# A Nanobody Against a FeoA-like Domain

A leucine projects from a strand of the target, the ferrous iron transporter FeoA-like domain-containing protein from Bacillota, offering a binder both a hydrophobic side chain and a backbone to hydrogen-bond with.

Target sequence: MVQPWNLAALGEGESGYVISVSTHPALKHRLEDLGLIPGTRVTCMARSPAGDPCAYLIRGALIALRQADAREIALRPAQEWRG

Starting nanobody: EVQLVESGGGLVQPGGSLTLSCAASGSTFSIYTMAWYRQAPGKKRELVAGILVGGKRFYMDSVKGRFTISRDNAKNSVYLQMNSLRAEDTAVYYCAAIGYSDLTTNYWGQGTLVTVSS

Folding the sequences together gives this model.
């Protein structure tokens, strides 16, 4: 079974490449300003044991997201995305 | 809203240690992921270390094993213990409060200078 990955599915230290960002418009705009656009590599830096928030790294910028928001960011595994 | 003030920077010899402090004012300190960034002259600002609300810490590879981030929610403070300092650690260090999802604003301090010079 292959499911679309999303940002919430990354474990600590894992990376993926953005396919789409479908979060609420204000958050989407902010994320796009930080470079979270299709093709960008994102890395999970830390996951909260309580579930929220988790910290993610985008081109050197750190963001903290609820898992509900992270689920709205579609990713592909790093080896399947070139770019 | 959160205001952040860094302190503890100074001149130190290679191999030395410093502790940076970041005092926060605002009623919501405990809900922010906190981080330290640094910016050396002529270089872009880079992440150094971060600490989640619940205390989970993470570090960039360049500082792992030498730097320790910590937080004290009762004192609204974040600390960066820097050991085994090297010349390449010379930078202005910034404390940051990182917005949580639907929070649209990150907060930054004005910075504290650390100079590592022999």
């Amino acid at each position: 079974m292959v499911q679309p990955w999303n940002l919430a599915a990354l474990g600590e230290g894992e990376s993926g490449y953005v396919i789409s960002v479908s979060t609420h418009p204000a958050l989407k705009h902010r994320l796009e300003d930080l470079g979270l656009i299709p093709g960008t590599r994102v890395t999970c830096m830390a996951r909260s044991p309580a579930g929220d928030p988790c910290a993610y790294l985008i081109r050197g910028a750190l963001i903290a997201l609820r898992q509900a928001d992270a689920r709205e960011i579609a990713l592909r595994p790093a080896q399947e995305w070139r770019g | 809203e959160v205001q952040l003030v860094e302190s503890g920077g100074g001149l130190v010899q290679p191999g030395g240690s410093l502790t940076l402090s970041c005092a926060a004012s605002g009623s919501t300190f405990s809900i922010y992921t906190m981080a330290w960034y640094r910016q050396a002259p002529g270089k872009k600002r880079e992440l150094v270390a971060g600490i989640l609300v619940g205390g989970k810490r993470f570090y960039m590879d360049s500082v792992k094993g030498r730097f320790t981030i910590s937080r004290d929610n009762a004192k609204n403070s974040v600390y960066l213990q820097m050991n085994s300092l090297r010349a390449e650690d010379t930078a202005v260090y910034y404390c940051a409060a990182i917005g949580y999802s639907d929070l649209t604003t990150n907060y930054w301090g004005q910075g504290t200078l650390v100079t590592v010079s022999s």

That leucine is target Leu62, with both chains numbered sequentially rather than by an antibody scheme. At the start, binder Leu47, Phe58 and Ile98 surrounded it, and binder Tyr37 hydrogen-bonded to its backbone. All structures and binding outcomes here are predictions, with no experiment behind them. Each trial mutated the best design so far, the incumbent, and was judged against it.

## Trial 1: A35R

Under A35R, predicted affinity moved sharply downward. Binder Ala35, in CDR1, had only grazed target Leu62, and with arginine there the complex could not be modelled reliably. A long, charged side chain probably had no room beside that hydrophobic residue. The starting design remained the incumbent.

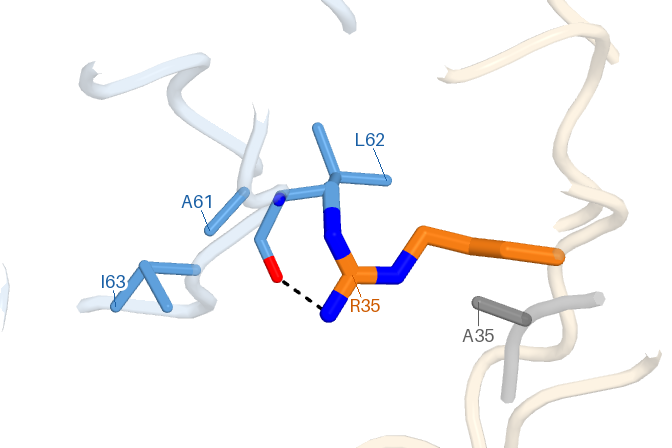
A35R beside target Ala61, Leu62 and Ile63, with the old side chain gray, the new one orange and target residues blue. Here and below, any dashes link polar atoms that lie close in one sampled model; the text follows the consensus of the predictions, so the two can differ.

## Trial 2: S30D

Once S30D was in the sequence, computed affinity was essentially unchanged. Neither serine nor aspartate at this CDR1 position kept a lasting contact with the target, so the added charge presumably had nothing to act on. The mutation was not kept.

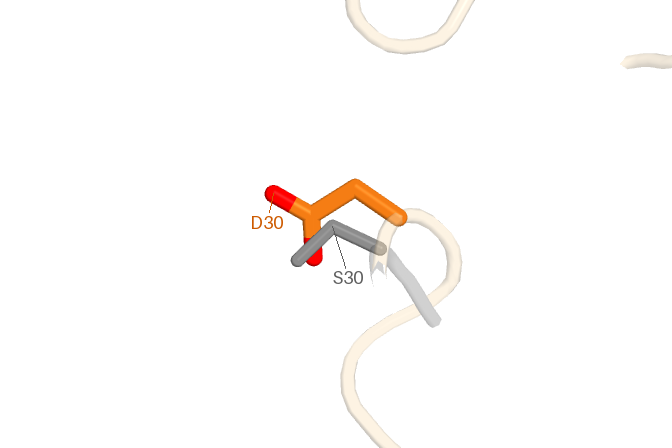
S30D, with no target residue near enough to draw.

## Trial 3: T33N/K56P/F58H/Y100F

T33N/K56P/F58H/Y100F seemed strongly unfavorable to predicted binding and was discarded. In the binder's CDR2, Lys56 had formed a salt bridge with target Glu12, while Phe58 had covered target Met45, Ala46, Ala55 and Leu62. Proline cannot make that bridge, and histidine is rather polar for such a patch. No trustworthy complex emerged, however, so the four mutations could not be told apart.

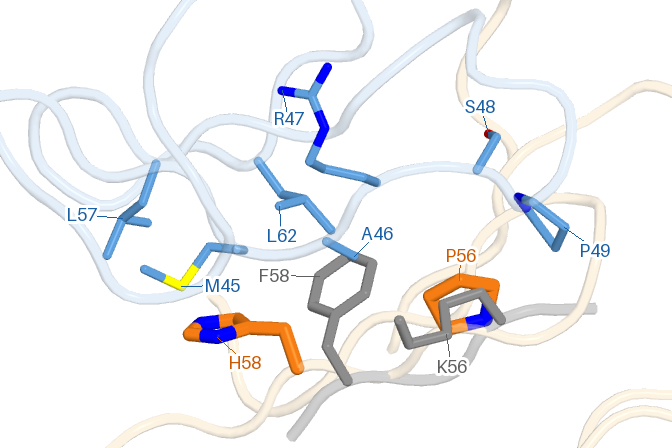
F58H and K56P near target Met45 through Pro49, Leu57 and Leu62.

## Trial 4: F58W/I98M

Relative to the incumbent, F58W/I98M made the modelled interaction much weaker, leaving no convincing bound arrangement. Binder Phe58 and CDR3 Ile98 had both rested on target Leu62, with Ile98 also reaching target Ile63. Both replacements were hydrophobic, which suggests a problem of shape: tryptophan may have been too bulky, or methionine too flexible. Neither was retained.

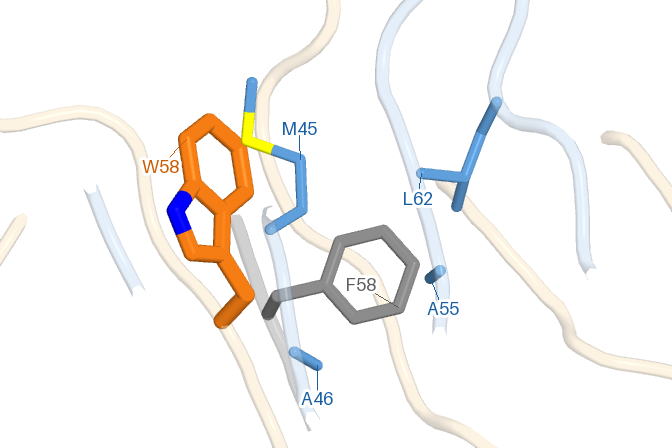
F58W with target Met45, Ala46, Ala55 and Leu62.

## Trial 5: K56M/F58I/G99V/S101Y

Under K56M/F58I/G99V/S101Y, predicted affinity fell, and the incumbent stood. Binder Met56 lay against target Pro49 instead of bridging to Glu12, and binder Ile58 fell short of target Ala55. In CDR3, Ser101 had hydrogen-bonded to target Asp69 and the backbone of Ala64 and Arg66, whereas tyrosine kept only the packing against Arg66. These polar losses plausibly contributed to the decline.

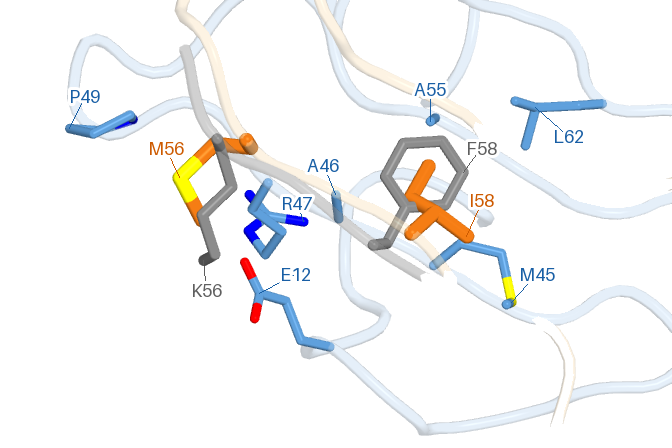
F58I and K56M amid target residues including Glu12, Met45, Pro49, Ala55 and Leu62.

## Trial 6: F58Y/S101T

Once F58Y/S101T was in place, expected affinity was far lower, and the binder's placement became uncertain. Tyrosine added a hydroxyl near the nonpolar patch around target Leu62, while threonine added a methyl group where binder Ser101 had made its hydrogen bonds. Either small addition might have spoiled a close fit, and the pair was dropped.

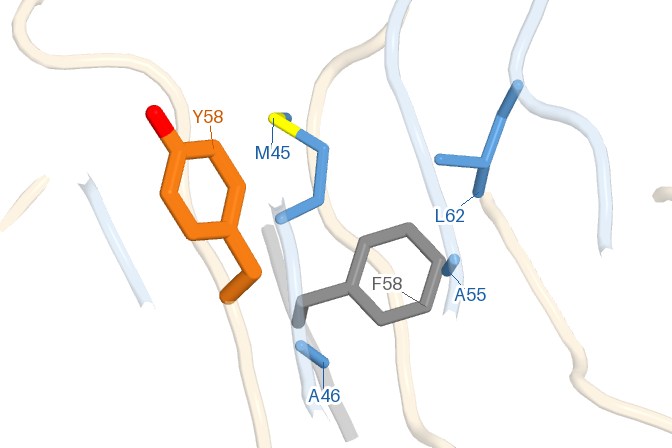
F58Y beside target Met45, Ala46, Ala55 and Leu62.

## Trial 7: T33V/F58W/I98F/S101Q

T33V/F58W/I98F/S101Q appeared highly unfavorable to computed binding and was set aside. It enlarged binder residues 58 and 98, both neighbors of target Leu62, and lengthened the small hydrogen-bonding residue at 101. Crowding is a reasonable inference, though there was no dependable model in which to check it.

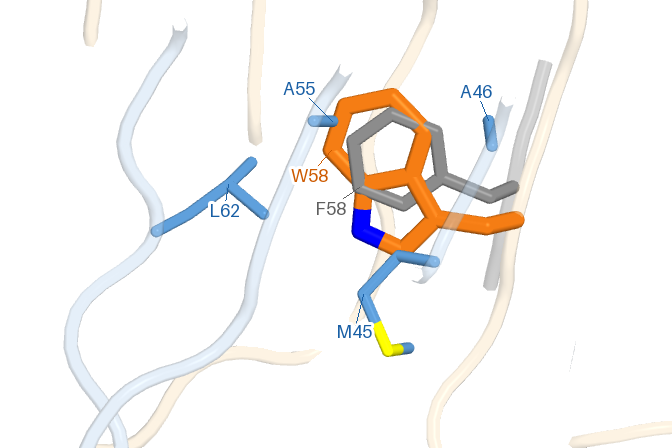
F58W and the target residues Met45, Ala46, Ala55 and Leu62.

## Trial 8: K56H/Y100L/T104Y/N106R

Relative to the incumbent, K56H/Y100L/T104Y/N106R made the predicted interaction neither clearly stronger nor weaker. In CDR3, Leu100 added contacts with target Ala64 and Leu65, Tyr104 met target Arg30 and hydrogen-bonded to Asp33, and Arg106 bonded to the backbone of target Leu62. Binder Leu103 also gained packing, while His56 exchanged the salt bridge to target Glu12 for a hydrogen bond. The contacts do not explain why the broader interface brought no gain. The set was not adopted.

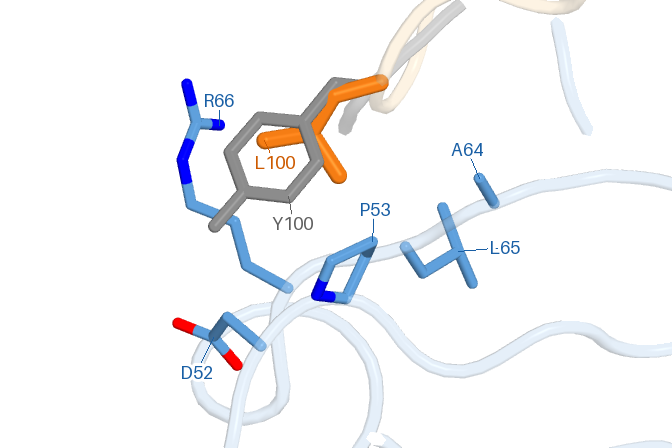
Y100L with target Asp52, Pro53, Ala64, Leu65 and Arg66.

## Trial 9: L52Q/Y100F

Under L52Q/Y100F, modelled affinity moved downward, so the starting design stayed. CDR2 Leu52 had lain along target Ala46, Arg47 and Ser48. Glutamine kept only Ala46 of these, though it hydrogen-bonded to the backbone of target Pro53. Binder Phe100 preserved tyrosine's contacts and added target Ala64. The new hydrogen bond may not have repaid the lost packing, but neither mutation was tested alone.

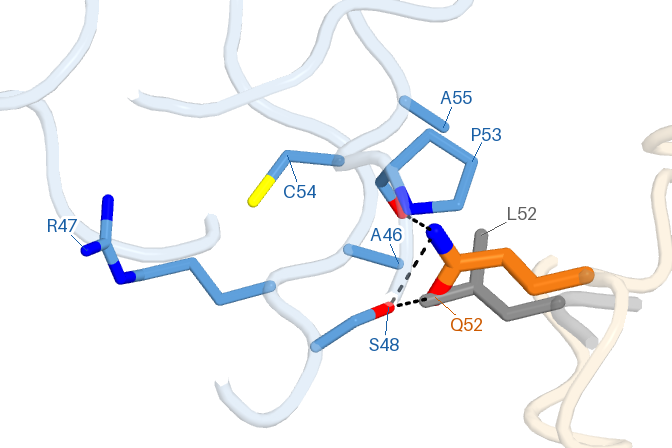
L52Q near target Ala46 through Ser48 and Pro53 through Ala55.

## Trial 10: F58Y/G99D/S101Y/T104V

With F58Y/G99D/S101Y/T104V in the sequence, predicted affinity was much lower, and no reliable complex was found. Both tyrosines had appeared in earlier unfavorable sets. Aspartate also brought a charge to binder position 99, where glycine had brushed target Ala64. Any of these could have contributed, and the set was rejected.

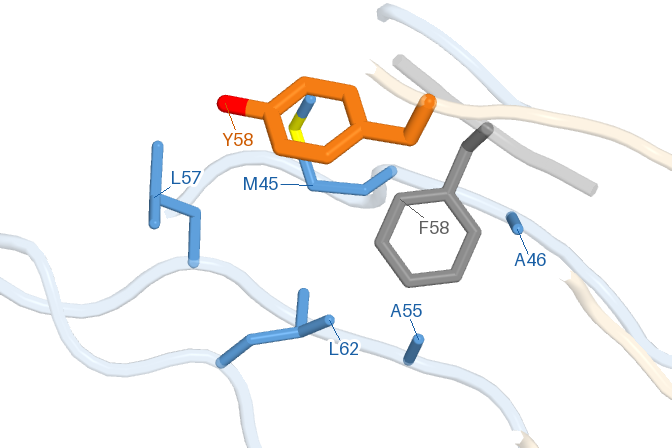
F58Y with target Met45, Ala46, Ala55, Leu57 and Leu62.

## Trial 11: Y100S/T104L

Y100S/T104L seemed favorable to predicted binding and gave a new incumbent. Binder Thr104 had scarcely reached target Arg30, but leucine settled against Leu27 and Arg30 on the target's helix, and its backbone hydrogen-bonded to Arg30. Binder Ser100 kept target Pro53 but gave up Arg66. A longer nonpolar side chain suits a surface made of leucine and arginine's aliphatic stem, which may explain the gain, although the credit belongs to the pair.

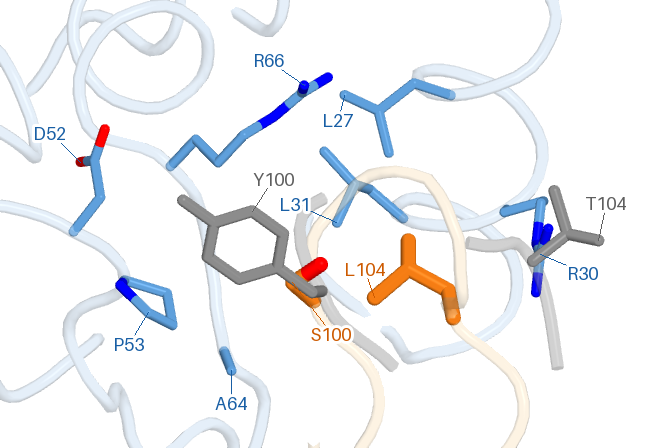
Y100S and T104L among target residues including Leu27, Arg30, Leu31, Pro53 and Arg66.

## Trial 12: T33I/F58L

Relative to the new incumbent, T33I/F58L left the computed interaction about as strong and was not carried forward. CDR1 Ile33 pressed more closely than threonine on target Pro53 and Ala64, while binder Leu58 held target Met45, Ala46 and Leu62 but not Ala55. Losses elsewhere included a salt bridge from binder Asp102 to target Arg66, so the changes may have cancelled.

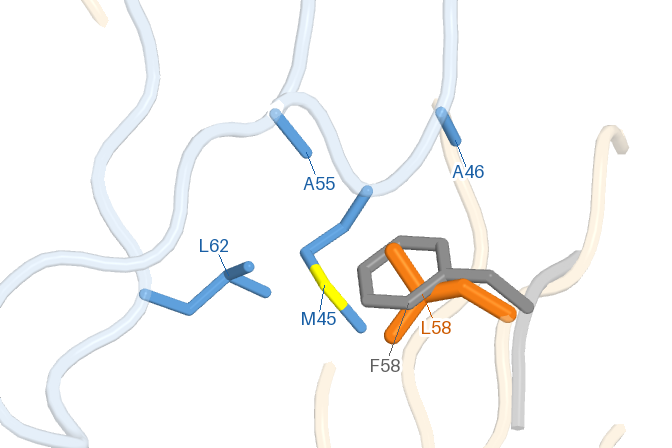
F58L beside target Met45, Ala46, Ala55 and Leu62.

## Trial 13: V53P

Under V53P, predicted affinity moved upward, and the mutation joined the incumbent. This CDR2 residue touched the target's own Pro53 both before and after, while binder Leu52 lost a contact with target Ala55. Contacts therefore do not account for the gain. Proline restricts the backbone and may have steadied the loop in a suitable shape.

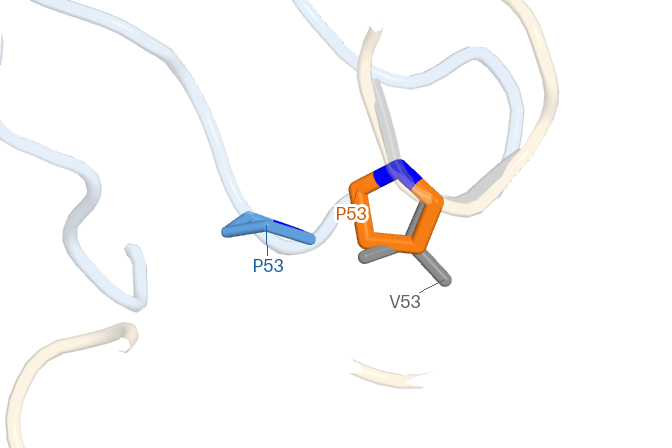
The binder's V53P next to target Pro53.

## Trial 14: G99F/S100V/L104V/T105W

Once G99F/S100V/L104V/T105W was in CDR3, expected affinity was lower. Binder Val100 reached target Pro53, Leu65 and Arg66, but Phe99 only skimmed target Ala64 and Trp105 found no lasting partner. Shortening binder Leu104 to valine surrendered target Leu27 and most of the contact with Arg30, a plausible source of the loss. The incumbent was kept.

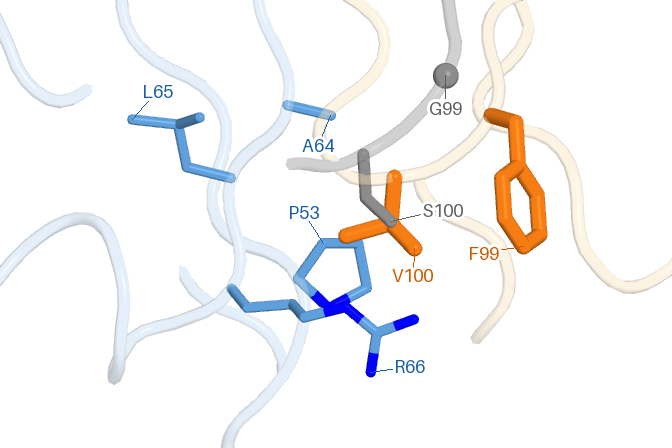
S100V and G99F with target Pro53, Ala64, Leu65 and Arg66.

## Trial 15: T33V/F58L/G99S/N106Q

T33V/F58L/G99S/N106Q appeared favorable to modelled binding, and all four entered the incumbent. Binder Val33 rested on target Ala64, and Leu58 covered target Met45, Ala46 and Leu62, while Ser99 and Gln106 made only glancing contacts. Elsewhere, binder Ser101 lost its hydrogen bonds to target Ala64 and Arg66, but Ser100 gained target Leu65, and Leu103 gained target Ala26 and Leu27. This shift toward nonpolar packing may have helped, though no single mutation can be credited.

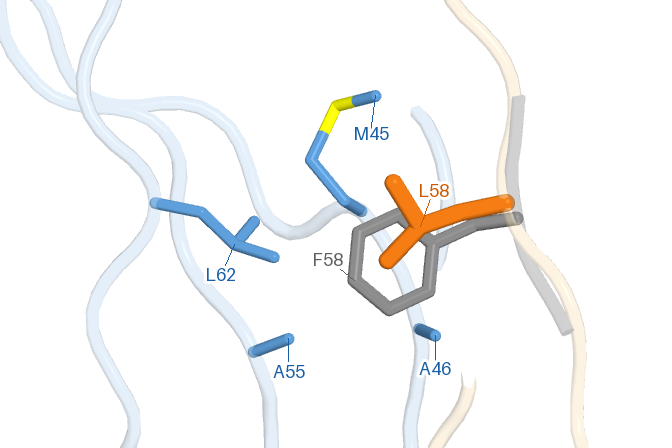
F58L and the target residues Met45, Ala46, Ala55 and Leu62.

## Trial 16: R57T/S100Y

Relative to the incumbent, R57T/S100Y made the predicted interaction no appreciably stronger or weaker, and it was not kept. CDR2 Thr57 lightly touched target Ala46, where arginine had lacked a steady partner. Binder Tyr100 added target Pro53 and Arg66 to serine's contacts with Ala64 and Leu65. As in trial 8, extra contacts were a poor guide to the outcome.

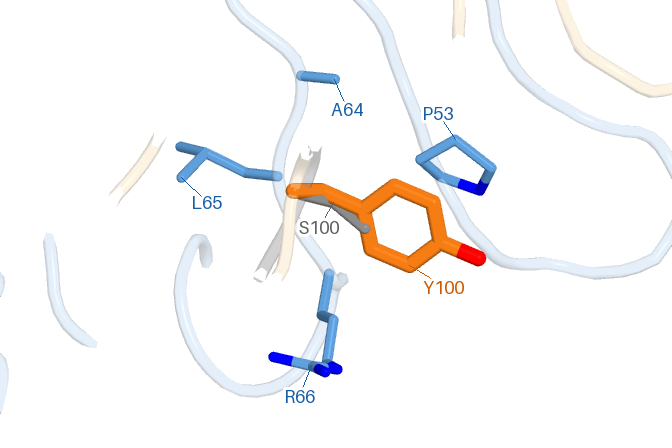
S100Y with target Pro53, Ala64, Leu65 and Arg66.

## What this target wants from a binder

The best design came from trial 15 and carried T33V/V53P/F58L/G99S/Y100S/T104L/N106Q. It was predicted to bind far better than the start, with a confidently modelled interface.

Final sequence: EVQLVESGGGLVQPGGSLTLSCAASGSTFSIYVMAWYRQAPGKKRELVAGILPGGKRLYMDSVKGRFTISRDNAKNSVYLQMNSLRAEDTAVYYCAAISSSDLLTQYWGQGTLVTVSS

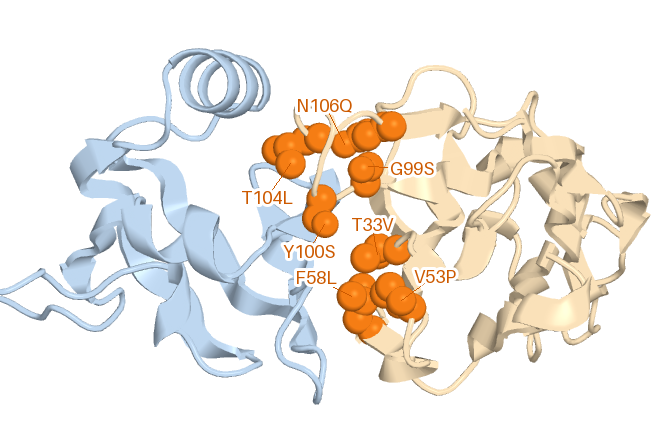
The final complex, with the target pale blue, the binder pale orange and side chains that differ from the start as orange spheres.

The predictions favor closely fitted hydrophobic cover for the target's strands. Binder Leu47, Leu58 and Ile98 surrounded target Leu62, supported by Val33 on target Ala64, Met60 on target Leu57 and Leu52 along target Ala46 to Ser48. Binder Tyr37 supplied a hydrogen bond to the target's backbone, and Lys56 a positive charge for target Glu12.

They also favor nonpolar reach from CDR3 to the target's helix, through binder Leu103 and Leu104, and proline at binder position 53, the only gain isolated to one mutation. Binder position 58 accommodated leucine or phenylalanine, and position 100 accepted both small and large side chains.

The predictions argue against arginine at binder position 35. With less certainty, because these came in combinations, they also disfavor tryptophan, tyrosine or histidine at 58, glutamine at 52, methionine or phenylalanine at 98, residues larger than serine at 101, and valine at 104.